The binder covered a mostly helical surface of a bacterial NifU-like protein, spanning a nonpolar patch near the N-terminus, a later helix bearing charged side chains, and a neighboring loop.

Target sequence: MFDDLRDLYQEVILDHGRKPRNFRRLEDADRHARGDNPLCGDRMELWVKLDGDGHIADAAFQGKGCAISMASASLMTETVRGKSAAEAKELGTKFRELAMTGTCPDCGADLAEEMERLQVLGGVAEYPSRVKCATLAWHTLNAALEGAKEASSE

Starting 90-residue minibinder: SKAEEHKRYVKRFRREVEAYAERIATEKLSSKEIEELYEEIKELVKYISVLIQIAKDKELIREARRLYREAIDLLRILQKMYPIVKAQEQ

A model of the two together, with the target as the first chain:
Amino acid sequence: MFDDLRDLYQEVILDHGRKPRNFRRLEDADRHARGDNPLCGDRMELWVKLDGDGHIADAAFQGKGCAISMASASLMTETVRGKSAAEAKELGTKFRELAMTGTCPDCGADLAEEMERLQVLGGVAEYPSRVKCATLAWHTLNAALEGAKEASSE
Amino acid sequence: SKAEEHKRYVKRFRREVEAYAERIATEKLSSKEIEELYEEIKELVKYISVLIQIAKDKELIREARRLYREAIDLLRILQKMYPIVKAQEQ
Repeated sequence: MFDDLRDLYQEVILDHGRKPRNFRRLEDADRHARGDNPLCGDRMELWVKLDGDGHIADAAFQGKGCAISMASASLMTETVRGKSAAEAKELGTKFRELAMTGTCPDCGADLAEEMERLQVLGGVAEYPSRVKCATLAWHTLNAALEGAKEASSE
Repeated sequence: SKAEEHKRYVKRFRREVEAYAERIATEKLSSKEIEELYEEIKELVKYISVLIQIAKDKELIREARRLYREAIDLLRILQKMYPIVKAQEQ
């Protein structure tokens, strides 16, 4: 019964891992950062373009890593488009709770649609050693938005 | 077809959300049963979120989102019930 639903879950993760969205460099990015997870060797570069209001107009990344780190970066770049830096930081905090516990029912109504999209990565909670793989993209985004050049998965 | 498969998943999700909601509303649940329901509904939320990602029919997506929000509300209810029920047990 759950086997076909489990297959659908795997297909979403594999799709984003094999065909990551926004997998490209931005030539005229406003923000740039590198992220590195020394425990598993995942690494990425992130470029962010801001609009006139300081909202994220575009986000793109390149990198190497496990399927979970690639899928997380892919989904993150789709989810933060149009968000302010504050909203993106809030999403990263909520996403860490999701990745650690499998869901975040107390994550509030303000970003509910964004968290709905990210819920598919809640399965990483069953693999605690992979939580840092999932959160690397969000730490890299926070570093980029704060003007730092590098992020740690801590 | 994929579209008919997705419709069957949404009908199944609806049935399960409704059954969980009725059970939570009408049964005298132990703290252990609350823990078990929480994990079961967490699993359901995961699969609803997968369907929202892959479906293309706007009506199905809208219904799946409604079911997602209802399931999340059930998790919140269980979180609030747990310490009350636990405190009542010796």

Binder helix 1 lay against target L5 and L8, helix 2 ran between that patch and target E116 and Q119, and helix 3 reached target P105. All structures and outcomes here were computational predictions assessed at the interface, not measurements.

## Trial 1

Y9->R + V50->I was computed to be unfavorable relative to the starting design. Binder Y9 had rested on target D4, L5 and L8, and V50 on target L8 and Y9. The variant could not be placed reliably, so its contacts offered no explanation.

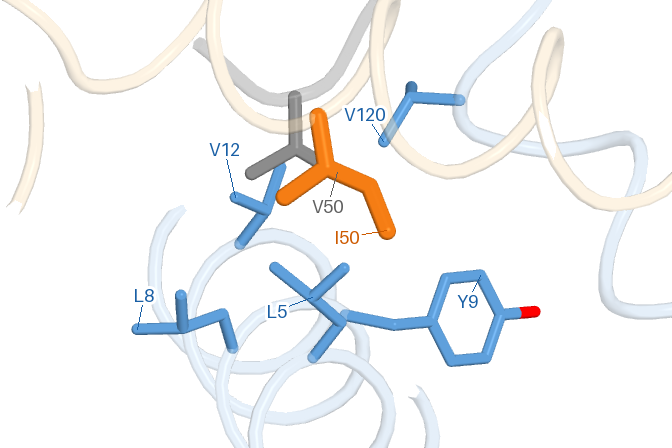
V50->I is shown near target L8, Y9, V12 and V120, with the old side chain gray, the new one orange and target residues blue. Each close-up shows one of several predicted models, with close polar atoms joined by dashes; the text counts only contacts that most of the models share.

## Trial 2

With V50->A + Q79->K, the modelled interface improved greatly, making this the best design so far. Binder A50 kept contact with target L8 but left target Y9. Binder Q79 had only grazed the loop, whereas K79 formed a salt bridge with target D106. Binder Y20 and E43 also reached target F2. The charge pair, a closer fit around alanine, or both may have helped.

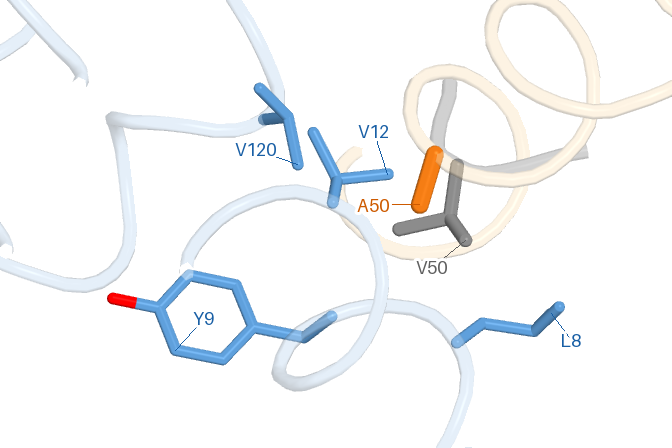
V50->A is shown with target L8, Y9, V12 and V120.

## Trial 3

S49->Q + L75->H was predicted to be harmful and was dropped. Binder S49 had hydrogen-bonded to the backbone of target E116, R117 and V120, while Q49 merely leaned on R117. Binder H75 lost leucine's contacts with target T103 and P105. The binder shifted, perhaps because glutamine was too long for serine's niche.

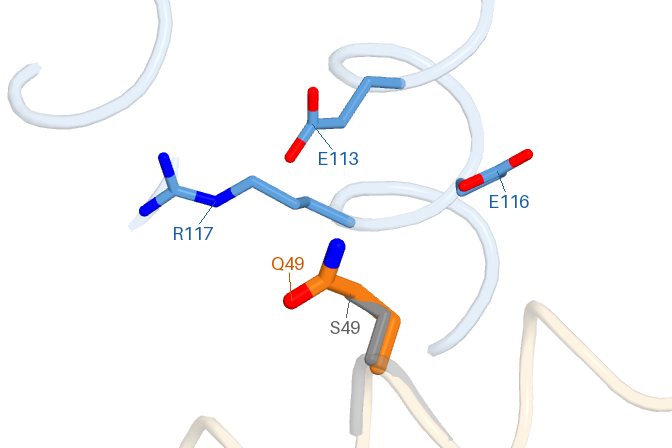
S49->Q is shown near target E113, E116 and R117, with the old binder superimposed on the new pose.

## Trial 4

K46->Y + A50->I left the design less likely to bind, by the model, and was not kept. Binder Y46 added contacts with target G122 and G123, and I50 with target Y9. However, binder S49 lost its hydrogen bond to target E116, suggesting that the extra bulk disturbed the seating of helix 2.

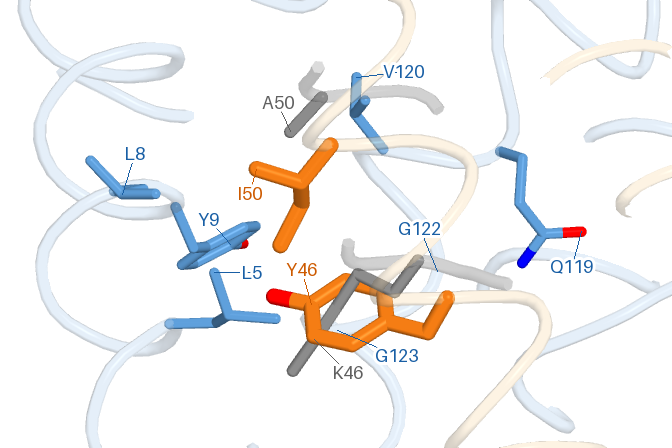
K46->Y + A50->I is shown among target L8, Y9, V120, G122 and G123.

## Trial 5

Y9->F + E43->P was predicted to be harmless but no real gain, so the best design so far stood. Binder F9 covered target L5 and L8 as tyrosine had. Proline removed binder E43's contact with target F2, but also a negative charge near target E126, effects that may have cancelled.

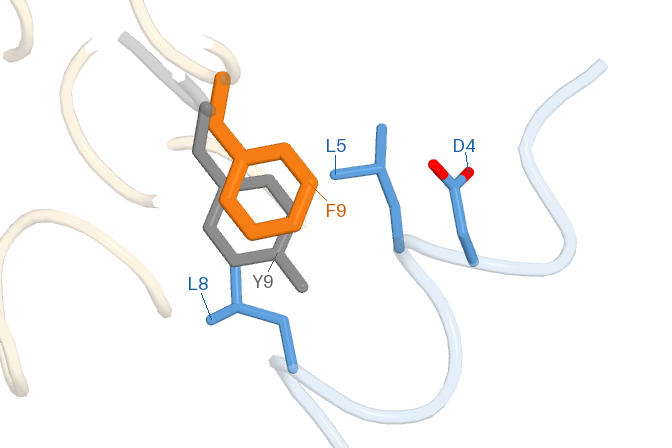
Y9->F is shown beside target D4, L5 and L8.

## Trial 6

V45->L + K46->V was computed to be highly favorable, and both mutations were carried forward. Binder L45 stayed against target Q119, while V46 kept lysine's contacts with target Y9 and V120 and added target G122. A compact nonpolar side chain plausibly suited this patch better than a flexible, charged one, though leucine may also have contributed.

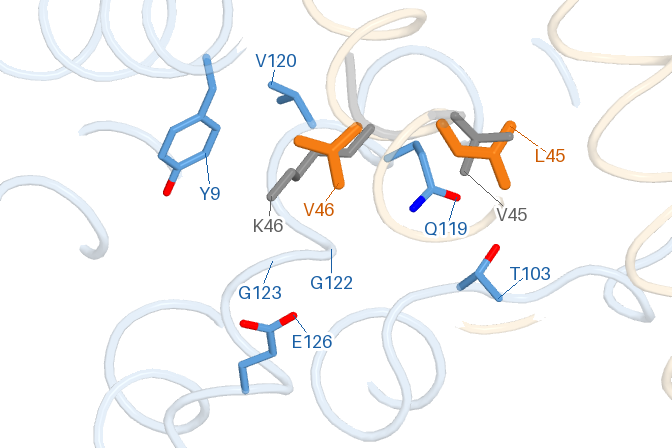
V45->L + K46->V is shown with target Y9, Q119, V120 and G122.

## Trial 7

After Y9->W + A50->S, the modelled interface deteriorated sharply, and the pair was discarded. Binder W9 still touched target L5 and L8, and S50 still touched L8, but binder L51 and I52 lost target L8 and E116, respectively. A hydroxyl in nonpolar surroundings or the larger ring could have been costly; the contacts did not settle which.

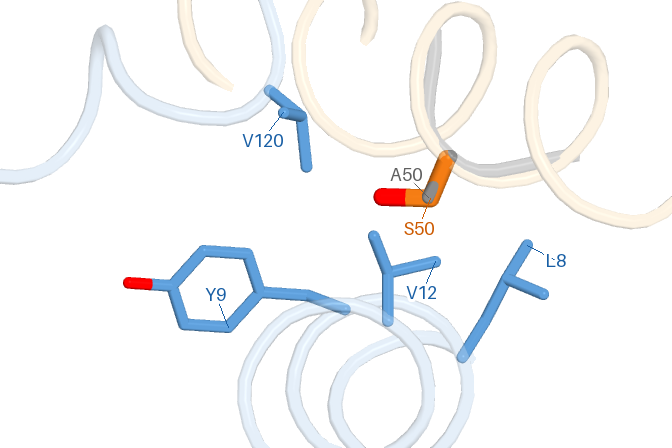
A50->S is shown facing target L8, Y9, V12 and V120.

## Trial 8

A50->I + R65->K was expected to hurt considerably and was set aside. Binder I50 reached beyond target L8 to target Y9, V12 and V120, yet binder Y47 lost target R6 and Y9, and binder S49 lost its hydrogen bond to target R117. Binder K65 lacked arginine's salt bridge with target E116. Crowding and the lost charge pair were both plausible causes.

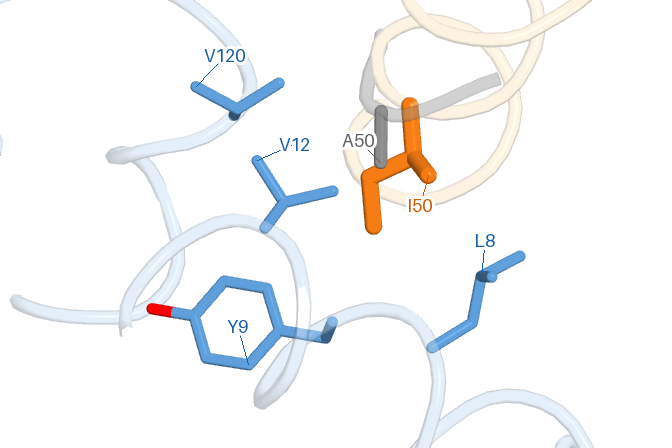
A50->I is shown against target L8, Y9, V12 and V120.

## Trial 9

E33->D + Q53->I was predicted to be helpful and became the best design so far. Binder Q53 had hydrogen-bonded to the backbone of target R117; I53 instead nestled against target V12, R117 and V120. Binder R65 gained a salt bridge with target E113. Position 33 made no lasting target contact either way, so the new nonpolar packing was the likelier cause, although it was not tested alone.

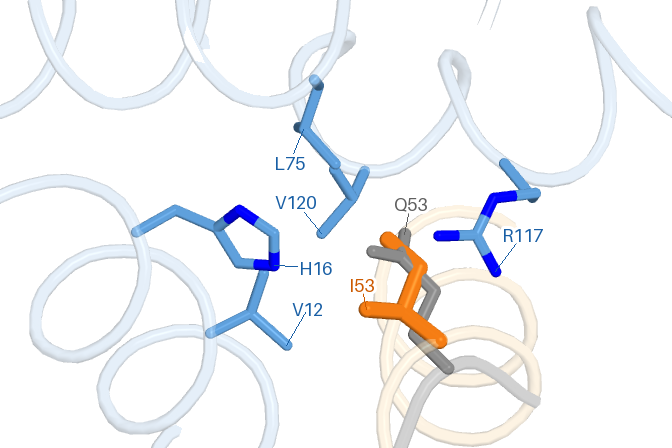
Q53->I is shown among target V12, H16, L75, R117 and V120.

## Trial 10

By the model, L45->N + S49->F made the design far less likely to bind, and it was rejected. No dependable pose emerged. Binder L45 had lain against target Q119, and S49 had bonded to the nearby target backbone. Phenylalanine's side chain cannot make those hydrogen bonds and probably lacked room, while asparagine offered less nonpolar surface.

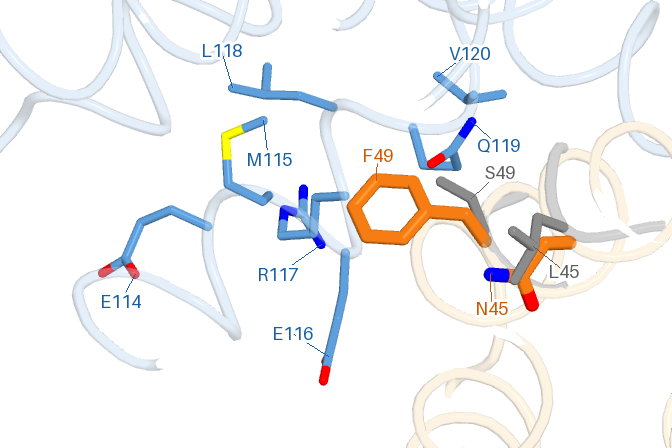
L45->N + S49->F is shown near target E116, R117, Q119 and V120, with the variant overlaid on the earlier pose.

## Trial 11

Y9->F + K11->E left the modelled interface essentially unchanged and was not adopted. Binder F9 again contacted target L5 and L8, and neither residue at binder position 11 steadily engaged the target. As in trial 5, the tyrosine hydroxyl appeared dispensable.

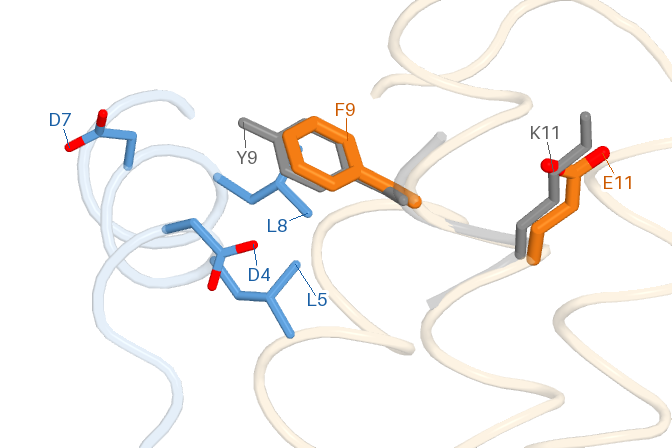
Y9->F + K11->E is shown with target D4, L5, D7 and L8.

## Trial 12

I53->A + Y68->K was computed to be strongly unfavorable, leaving the best design so far in place. The variant's position on the target was uncertain. Binder I53 had covered target V12, R117 and V120, while Y68 had lain across target E116 and Q119, hydrogen-bonding to the latter. Losing either large side chain could have loosened the fit.

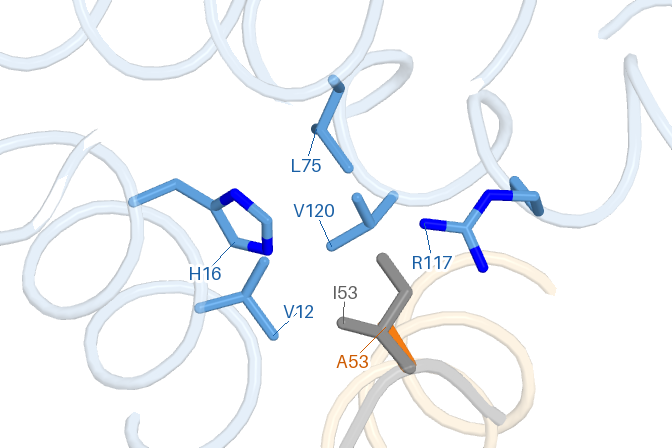
I53->A is shown near target V12, H16, R117 and V120.

## Trial 13

E16->L + I53->D was predicted to be very harmful and was dropped. Binder L16 retained contact with target F2. Binder D53 touched target V12 and hydrogen-bonded to target H16, but gave up target R117 and V120 and sat near the acidic target D15 and E78. Repulsion and lost packing probably outweighed the new bond.

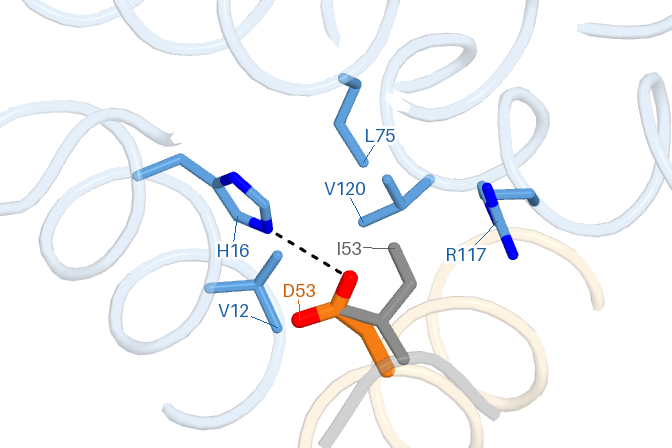
I53->D is shown beside target V12, H16, R117 and V120.

## Trial 14

With A50->L + I52->H, the modelled interface deteriorated markedly, and neither mutation was kept. Binder L50 spread onto target Y9, V12 and V120, and H52 hydrogen-bonded to target E116 and R117, which isoleucine had only brushed. Meanwhile, binder K2, Y20 and V46 lost contacts with target E11, F2 and G122, respectively. Local gains seemed to come at the expense of the wider fit.

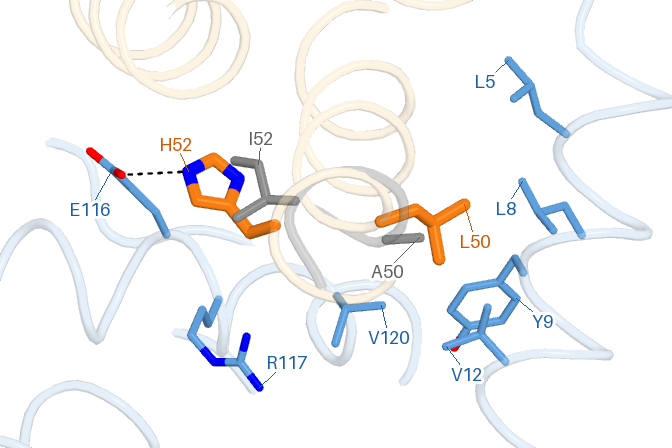
A50->L + I52->H is shown with target L8, Y9, V12, E116, R117 and V120.

## Trial 15

E16->W + S49->L was expected to hurt badly and was discarded. Binder E16 had touched target F2, but the variant gave no trustworthy pose for comparison. Leucine, like glutamine and phenylalanine before it, replaced binder S49's backbone-bonding hydroxyl with a larger group, a likely but unproven cause.

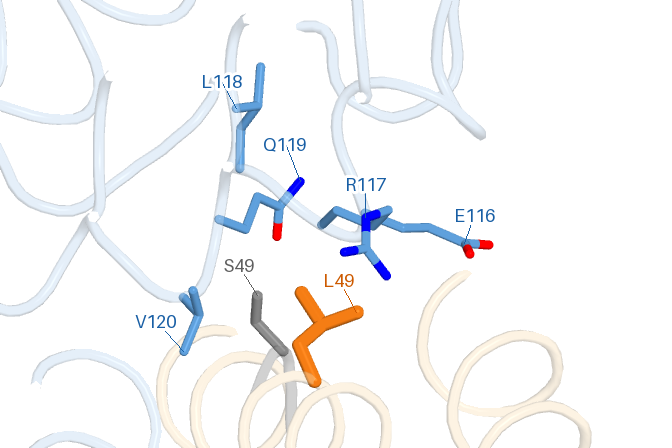
S49->L is shown next to target E116, R117, Q119 and V120.

## The best design

The overall best came from trial 9 and carried E33->D + V45->L + K46->V + V50->A + Q53->I + Q79->K. By the model, it was far more likely to bind than the starting design.

Final sequence: SKAEEHKRYVKRFRREVEAYAERIATEKLSSKDIEELYEEIKELLVYISALIIIAKDKELIREARRLYREAIDLLRILKKMYPIVKAQEQ

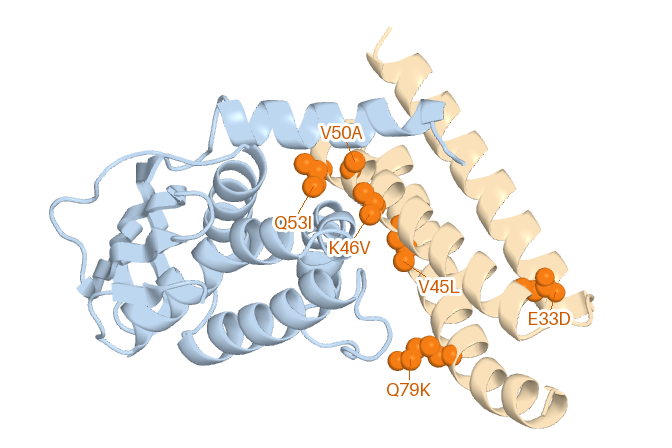
The whole final complex is shown with the target pale blue, the binder pale orange and side chains that differ from the start as orange spheres.

## What this target wants

The predictions favored a closely seated helix 2 with a largely nonpolar face: binder L45 against target Q119, V46 against target Y9, V120 and G122, and I53 against target V12, R117 and V120. Between these they favored small residues, with binder S49 bonding to the target backbone and A50 resting on target L8. Since mutations came in pairs, each individual preference remained an inference.

Around this core, the favored design held target F2, L5 and L8 with aromatic side chains at binder positions 9, 13, 20 and 47, and either tyrosine or phenylalanine served at 9. Binder Y68 covered target Q119, while positive charges met acidic edges, binder R65 pairing with target E113 and E116 and binder K79 with target D106.

The predictions disfavored variants with larger residues at binder position 49, bulky or polar ones at 50, or alanine or aspartate at 53. Added contacts at one position were no sign of improvement when the fit elsewhere suffered.